The surface this nanobody covers on its target, a VOC family protein from an Acidimicrobiia bacterium, is a set of strands and neighbouring loops where aromatic and aliphatic side chains sit among acidic ones. Every structure and binding outcome here is a computational prediction, not an assay result.

Target sequence: MPRPMHFEIPVDDANRAAAFYQQAFGWEIQQWEGAPYWLVTSGPDEEPGINGALGPRGENFMAPMFVIAVDDIEAAMKTAERAGAKIVVDKSPIPGVGWSAYFTDTEGNQMGLFQDDTSVTMD

Starting nanobody: QVQLVESGGALVQPGGSLRLSCAASGFSVRFSPMRWYRQAPGKEREWVAGMAPPRAGPSYEDSVKGRFTISRDDARNTVYLQMNSLKPEDTAVYYCNVIKEGNYWGQGTQVTVSS

The two are predicted to dock like this:
């Protein structure tokens, strides 16, 4: 069943934001090598919760969002559109990892979709 | 308990290929941030490659781009490093890493590239 599996928080100062979440909630936050984003481990896998990331604020990333895991991203995009969503980033490959897409819901919130698929290439 | 076990290190000639494996237990590699590091004699441990679904696809240190490929097999709970066009400067102990409540490391596997 489609569920949020990841959150993303837009930041203007990643060190300041990481310090806040570490101090406030004890999150483990580590910058991903070679990338302008920070991986967040919010707790151990055995406990209920989800992990996420901090990333630079931008025109298509102005507010916190969830990434919803789906089995078939094309089908999920069509279902979301029929329900009133607007696709803002079409199905895109993440090589060796899967497919992503982004939409705006009926309330104006941006959300992500992710389909796990280790066979994905840039082609 | 989180454990990582590297294997596949060997002696190979320059230009050769080798595939390293990192067998994981105590967690699923599927959505875990996984990295490969290496440490040459007398040098600091350096990052080589990594991936962190869903956000981050494979990324690589500049000197190995185009030659090394990180991948995973969720059914075997294993991460791989395919190393092609090996050079003497790739000689190192290669370590697998996962980011959880902290960093977890394997014991390392020796790769030696020599004539």
């Amino acid at each position: 069943m489609p569920r949020p599996m990841h959150f993303e928080i837009p930041v203007d100062d990643a060190n300041r934001a990481a310090a806040f979440y570490q101090q406030a909630f004890g999150w483990e936050i580590q910058q991903w090598e070679g990338a302008p984003y920070w991986l967040v481990t919010s707790g151990p896998d055995e406990e209920p919760g989800i992990n996420g990331a901090l990333g630079p604020r931008g025109e298509n990333f102005m507010a916190p969002m969830f990434v919803i895991a789906v089995d078939d991203i094309e089908a999920a995009m069509k279902t979301a559109e029929r329900a009133g969503a607007k696709i803002v980033v079409d199905k895109s490959p993440i090589p060796g990892v899967g497919w992503s897409a982004y939409f705006t819901d009926t309330e104006g919130n941006q959300m992500g979709l992710f389909q796990d698929d280790t066979s994905v290439t840039m082609d | 308990q989180v454990q990582l076990v590297e294997s596949g290190g060997a002696l190979v000639q320059p230009g050769g290929s080798l595939r390293l494996s990192c067998a994981a237990s105590g967690f699923s590699v599927r959505f875990s941030p996984m990295r490969w590091y290496r440490q040459a004699p007398g040098k600091e441990r350096e990052w080589v490659a990594g991936m962190a679904p869903p956000r981050a696809g494979p990324s690589y240190e500049d000197s190995v781009k185009g030659r090394f490929t990180i991948s995973r097999d969720d059914a075997r709970n294993t991460v791989y490093l395919q190393m092609n066009s090996l050079k003497p400067e790739d000689t190192a102990v290669y370590y697998c890493n996962v980011i959880k409540e902290g960093n977890y490391w394997g014991q390392g596997t020796q790769v030696t590239v020599s004539s």

Numbering is sequential along each chain rather than by an antibody scheme, and residues belong to the binder unless marked as the target's. Each design mutates the parent sequence, meaning the best one so far.

## P53Y and P58I

Does the P53Y/P58I variant lose affinity for the target? No, it gains predicted affinity and becomes the parent sequence. In CDR2, Pro53 rests against target Val97, whereas Tyr53 reaches target Phe114. Position 58 moves from target Pro95 to target Gly96 and Val97. The larger side chains plausibly cover this hydrophobic patch better, though neither can take sole credit.

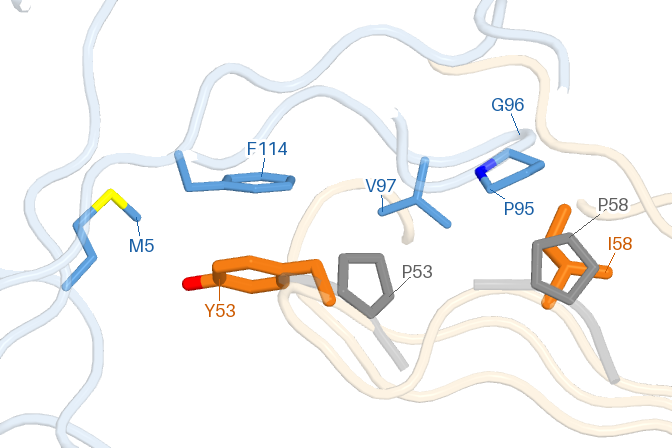
P53Y and P58I near target Pro95, Val97 and Phe114, with old side chains gray, new ones orange and target residues blue. Here and below, any dashes link polar atoms that lie close in one sampled model; the discussion ignores those that don't recur across predictions.

## E101F

Is binding lower or higher after E101F? Higher, by prediction, and the mutation is kept. Glu101 in CDR3 only grazes target Glu28 and Thr41, while phenylalanine lies against target Glu28 and the whole stretch from Thr41 to Pro44. The gain probably comes from covering that surface, perhaps helped by removing a negative charge near another.

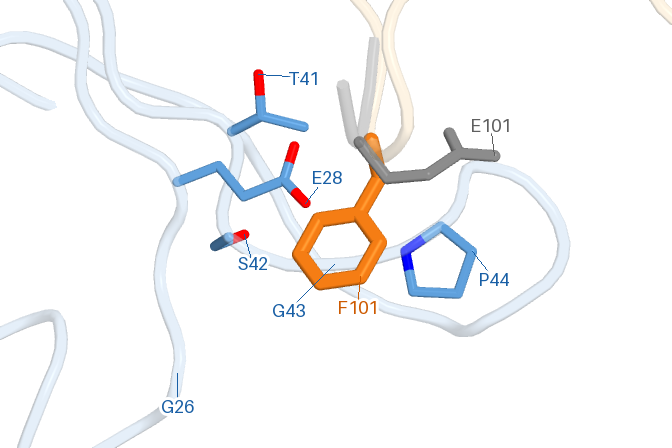
E101F beside target Glu28 and Thr41 through Pro44.

## K100Y

Does K100Y weaken binding? Yes, predicted binding falls sharply. Lys100 forms a salt bridge with target Asp45. Tyrosine still touches that aspartate and hydrogen-bonds to its backbone, but a neutral ring seems a poor substitute for the charge pair.

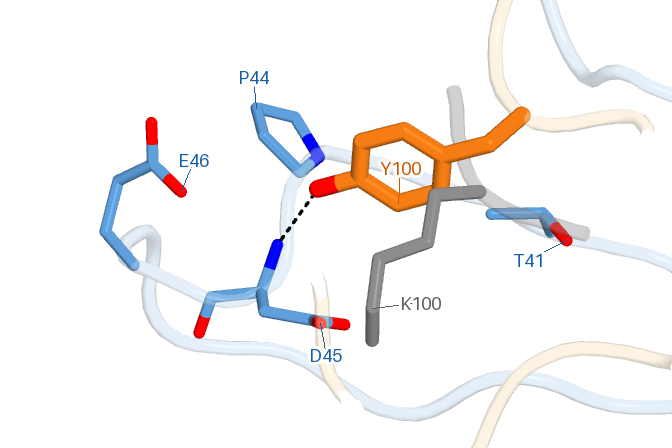
K100Y beside target Thr41 and Asp45.

## R35Y and A52V

Is R35Y with A52V an upgrade over the parent sequence? No, it's a large predicted downgrade. Arg35 in CDR1 hydrogen-bonds to target Gln30, leans on target Trp32 and pairs with target Glu33, while Ala52 touches the same tryptophan. The variant cannot be placed reliably on the target, so its new contacts are unknown.

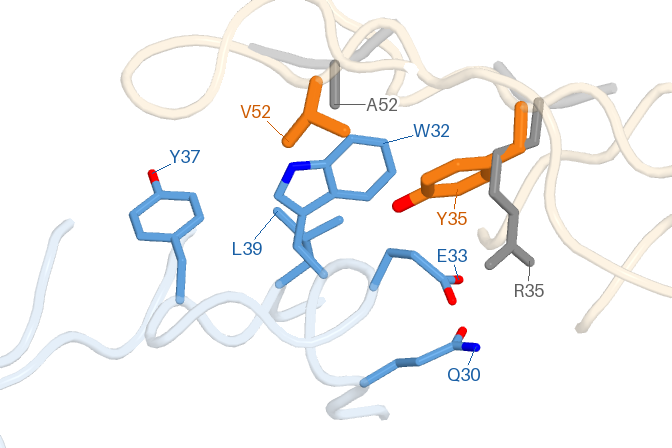
The R35Y and A52V sites near target Gln30, Trp32 and Glu33.

## M51T

Does the M51T variant lose affinity? No, predicted affinity is about the same, and the parent sequence stays. Methionine and threonine both merely brush the target around its Trp32, which suggests that neither contributes much.

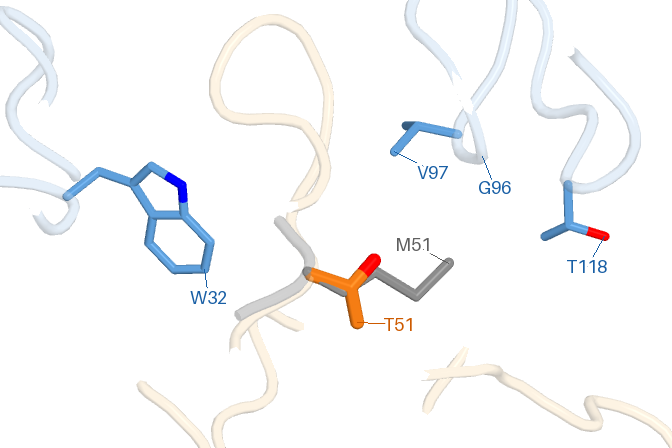
M51T near target Trp32, Gly96 and Val97.

## K100R

Is binding lower or higher after K100R? Much lower, in the prediction. Arginine keeps the charge but leaves target Asp45, hydrogen-bonding instead to target Thr41 and the backbone of target Val40 and Gly52. Elsewhere, Arg35 loses its bond to target Gln30. Both replacements for Lys100 give up its salt bridge, so that particular pairing appears to matter.

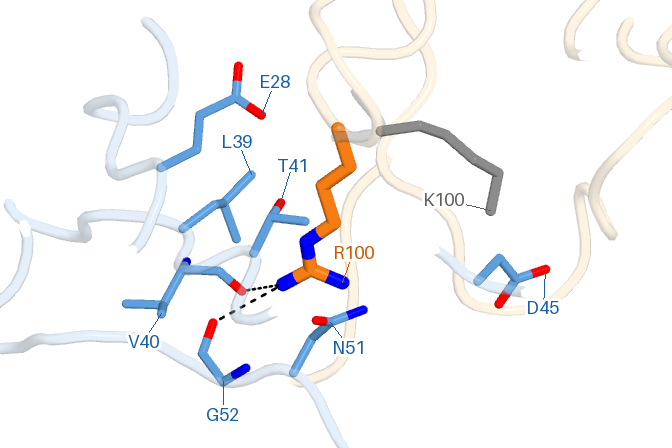
K100R among target Val40, Thr41, Asp45 and Gly52.

## I99R and F101I

Do I99R and F101I weaken binding? Yes, they are predicted to. Ile99 touches target Gln30 and Trp32, while arginine hydrogen-bonds to the glutamine but leaves the tryptophan. Ile101 retains only target Thr41 and Gly43 from the phenylalanine's broad footprint. Lost packing at either position could be responsible.

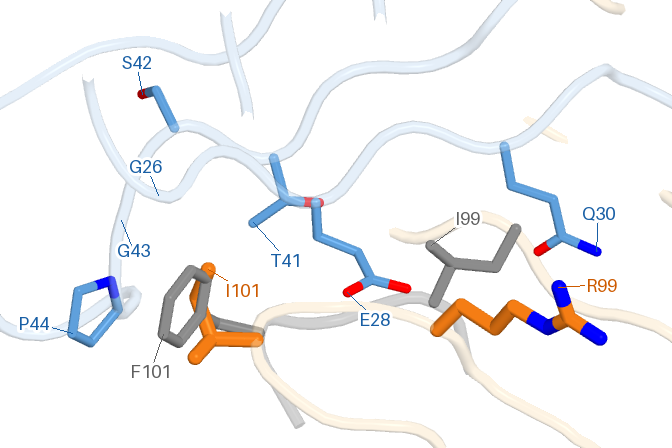
I99R and F101I near target Gln30, Thr41 and Gly43.

## S59T

Is S59T an upgrade over the parent sequence? Yes, it's a predicted upgrade, and it carries forward. Threonine preserves the serine's hydrogen bond to target Trp32, adds one to the backbone of target Glu33 and touches target Gly34. Its extra methyl group may fill a little space while steadying the hydroxyl against this loop.

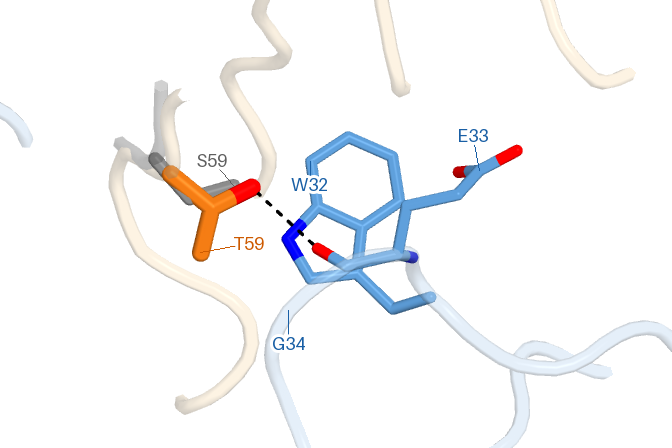
S59T beside target Trp32, Glu33 and Gly34.

## G50N and M51F

Does the G50N/M51F variant lose affinity? Yes, a great deal of predicted affinity is lost. Both positions have little contact beforehand. Asn50 now meets target Trp32 and hydrogen-bonds to target Glu33, and Phe51 reaches target Gly96 and Val97. However, Ala56 and Thr59 lose their hydrogen bonds to target Trp32, and Tyr53 loses one to the backbone of target Met5. The added bulk may push CDR2 out of position.

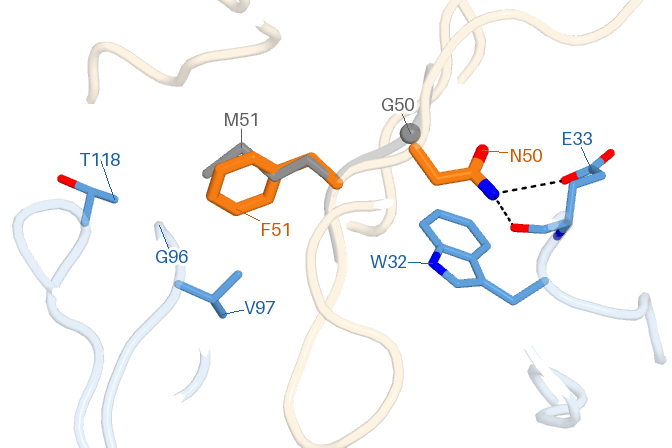
G50N and M51F near target Trp32, Glu33, Gly96 and Val97.

## R30H and G50F

Is binding lower or higher after R30H and G50F? Far lower, as computed. In the parent sequence, Arg30 forms a salt bridge with target Asp116 and Gly50 skims target Trp32. No dependable binding geometry emerges for the variant. A mostly neutral histidine could forfeit the bridge, and phenylalanine could crowd the tryptophan, but these effects cannot be separated.

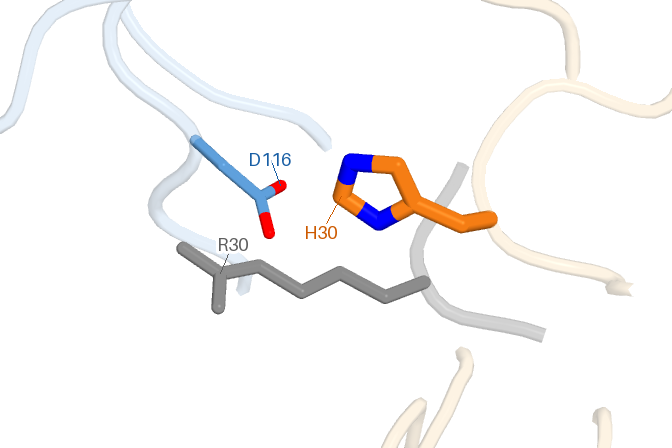
The R30H site beside target Asp116.

## R35Y and R55E

Do R35Y and R55E weaken binding? Yes, severely, according to the prediction. Arg35 and Arg55 form salt bridges with target Glu33 and Glu8, respectively. The variant's placement is too uncertain to read, but it removes both positive charges and would put an acid near target Glu8. R35Y features in two large losses, though never alone.

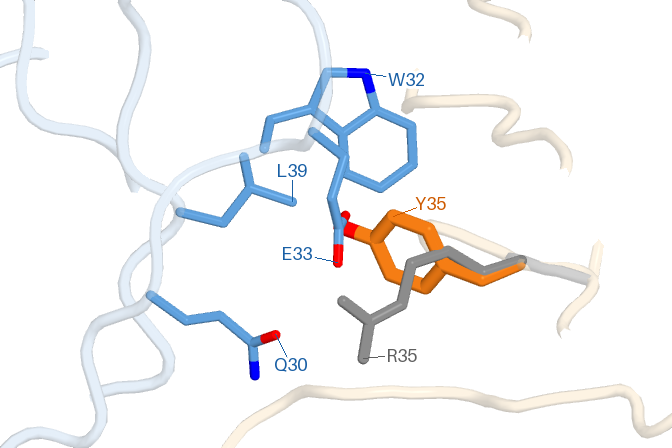
R35Y near target Gln30, Trp32 and Glu33, with the variant laid onto the earlier design's pose.

## P33G

Is P33G an upgrade over the parent sequence? No, it's a predicted downgrade. Pro33 nestles against target Trp32 and Leu39, which glycine hardly reaches. Removing the ring probably costs hydrophobic contact and may also loosen CDR1.

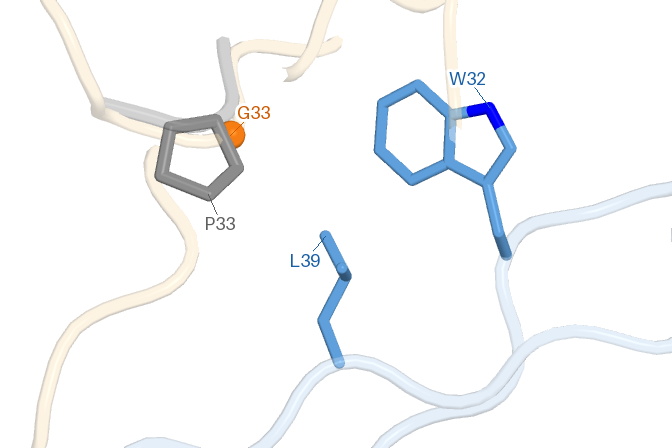
P33G beside target Trp32 and Leu39.

## Y53H and G102L

Does the Y53H/G102L variant lose affinity? Yes, modelled affinity drops. His53 keeps contact with target Phe114 but lacks the tyrosine's contact with target His6 and its hydrogen bond to the backbone of target Met5. Leu102 loses the glycine's backbone bond to target Glu28 and finds no stable partner. Either change could contribute.

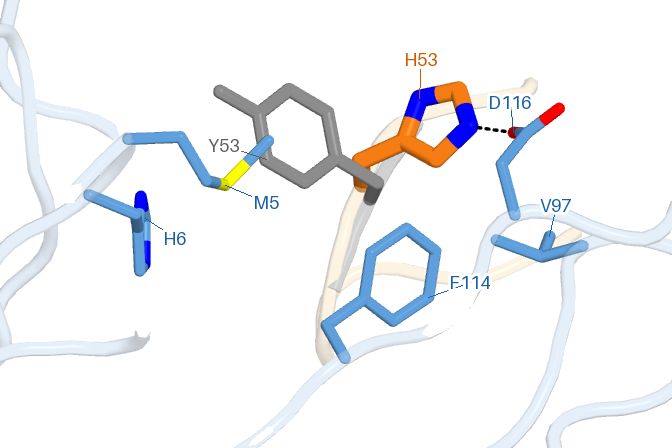
Y53H near target Met5, His6 and Phe114.

## A52V and F101Y

Is binding lower or higher after A52V and F101Y? Predicted binding is lower. Val52 adds target Leu39 to the alanine's contact with target Trp32, and Tyr101 keeps the phenylalanine's footprint while bonding to the backbone of target Gly26. These local gains don't explain the result. The cost may lie elsewhere, since Tyr53 and Ala56 lose their hydrogen bonds to the target.

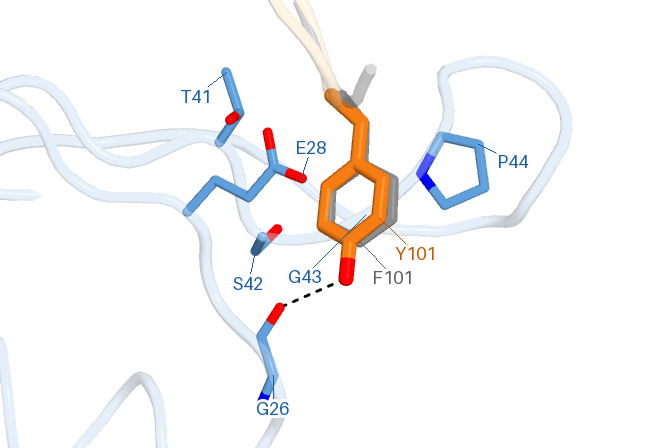
F101Y near target Gly26, Glu28 and Thr41 through Pro44.

## G102P and N103D

Do G102P and N103D weaken binding? No, they are predicted to strengthen it, and both join the parent sequence. Pro102 gives up the glycine's backbone bond to target Glu28, so that bond appears dispensable. Asp103 hydrogen-bonds to target Gln30, where asparagine has no lasting contact. The new bond, a CDR3 stiffened by proline, or both could account for the gain.

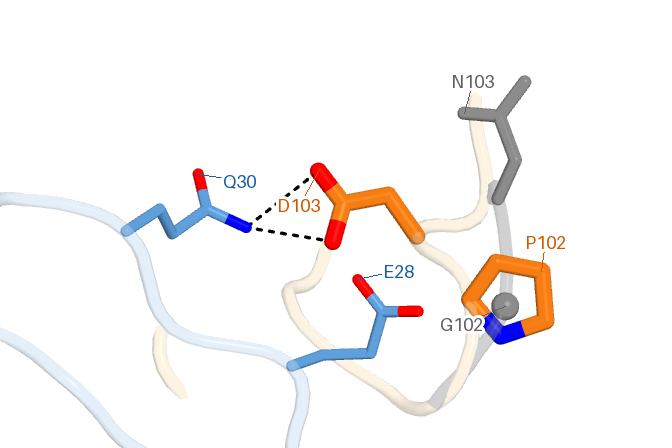
G102P and N103D near target Glu28 and Gln30.

## G57Y

Is G57Y an upgrade over the parent sequence? No, it's a steep predicted downgrade. Like glycine, tyrosine makes only glancing contact with target Trp32, Ile94 and Val97, and Tyr53 loses its bond to target Met5. CDR2 may need a backbone shape here that glycine adopts most easily.

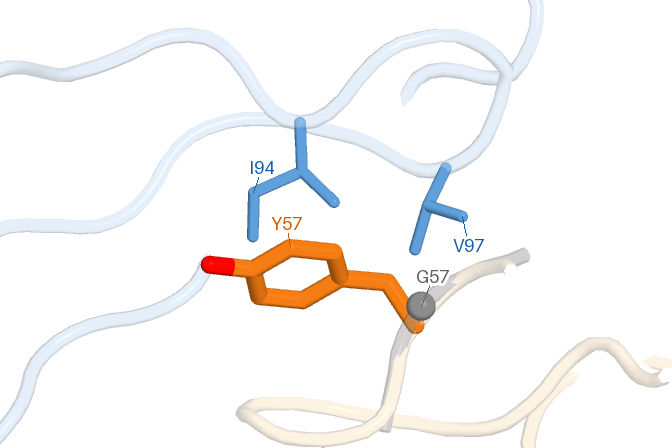
G57Y near target Ile94 and Val97.

## G57L and I99T

Does the G57L/I99T variant lose affinity? Yes, the computed loss is large. Leu57 gains contact with target Ile94 and a backbone bond to target Trp32, but Tyr53 and Ala56 lose their hydrogen bonds. The smaller Thr99 largely gives up the isoleucine's hold on target Gln30 and Trp32. This fits a need for glycine at 57, although either mutation could be costly.

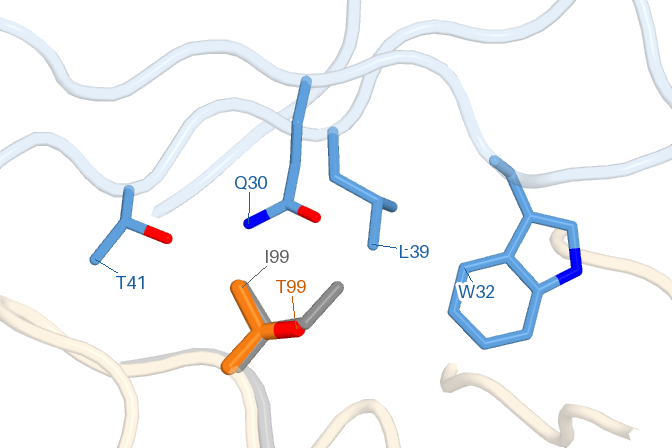
I99T near target Gln30, Trp32, Leu39 and Thr41.

## What this target wants

The best design combines P53Y, P58I, S59T, E101F, G102P and N103D. It is predicted to bind far better than the starting nanobody, with a confidently modelled interface.

Final sequence: QVQLVESGGALVQPGGSLRLSCAASGFSVRFSPMRWYRQAPGKEREWVAGMAYPRAGITYEDSVKGRFTISRDDARNTVYLQMNSLKPEDTAVYYCNVIKFPDYWGQGTQVTVSS

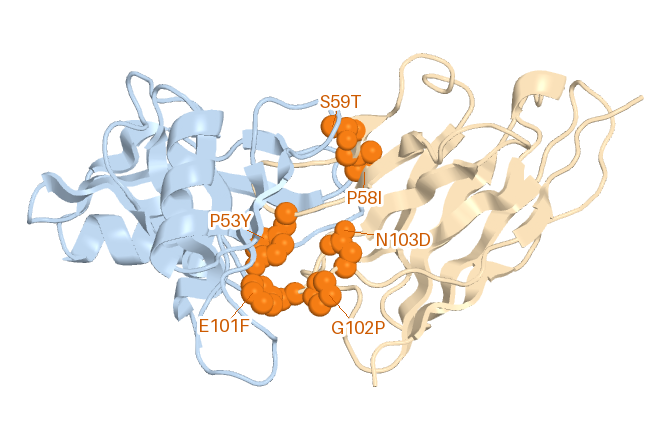
The whole final complex, with the target pale blue, the binder pale orange and side chains that differ from the start as orange spheres.

The predictions favor positive side chains facing the target's acids: Arg30 and Arg72 at target Asp116, Arg35 at target Glu33, Arg55 at target Glu8, and Lys100 at target Asp45. Only position 100 is tested alone, and there even arginine is no substitute.

They also favor a close fit around target Trp32, with Pro33, Ala52 and Ile99 supplying nonpolar contact and Thr59 and the Ala56 backbone supplying hydrogen bonds. Larger side chains suit the surrounding surfaces: tyrosine at 53 against target Phe114, isoleucine at 58 against target Val97, and phenylalanine at 101 across target Thr41 to Pro44. Pro102 and Asp103 are favored as a pair.

The changes to avoid, by these predictions, are breaking the salt bridges, trimming Pro33 to glycine, and adding bulk at Gly57 or, less certainly, Gly50. New contacts tend not to pay when they come at the expense of CDR2's hydrogen bonds to target Met5 and Trp32.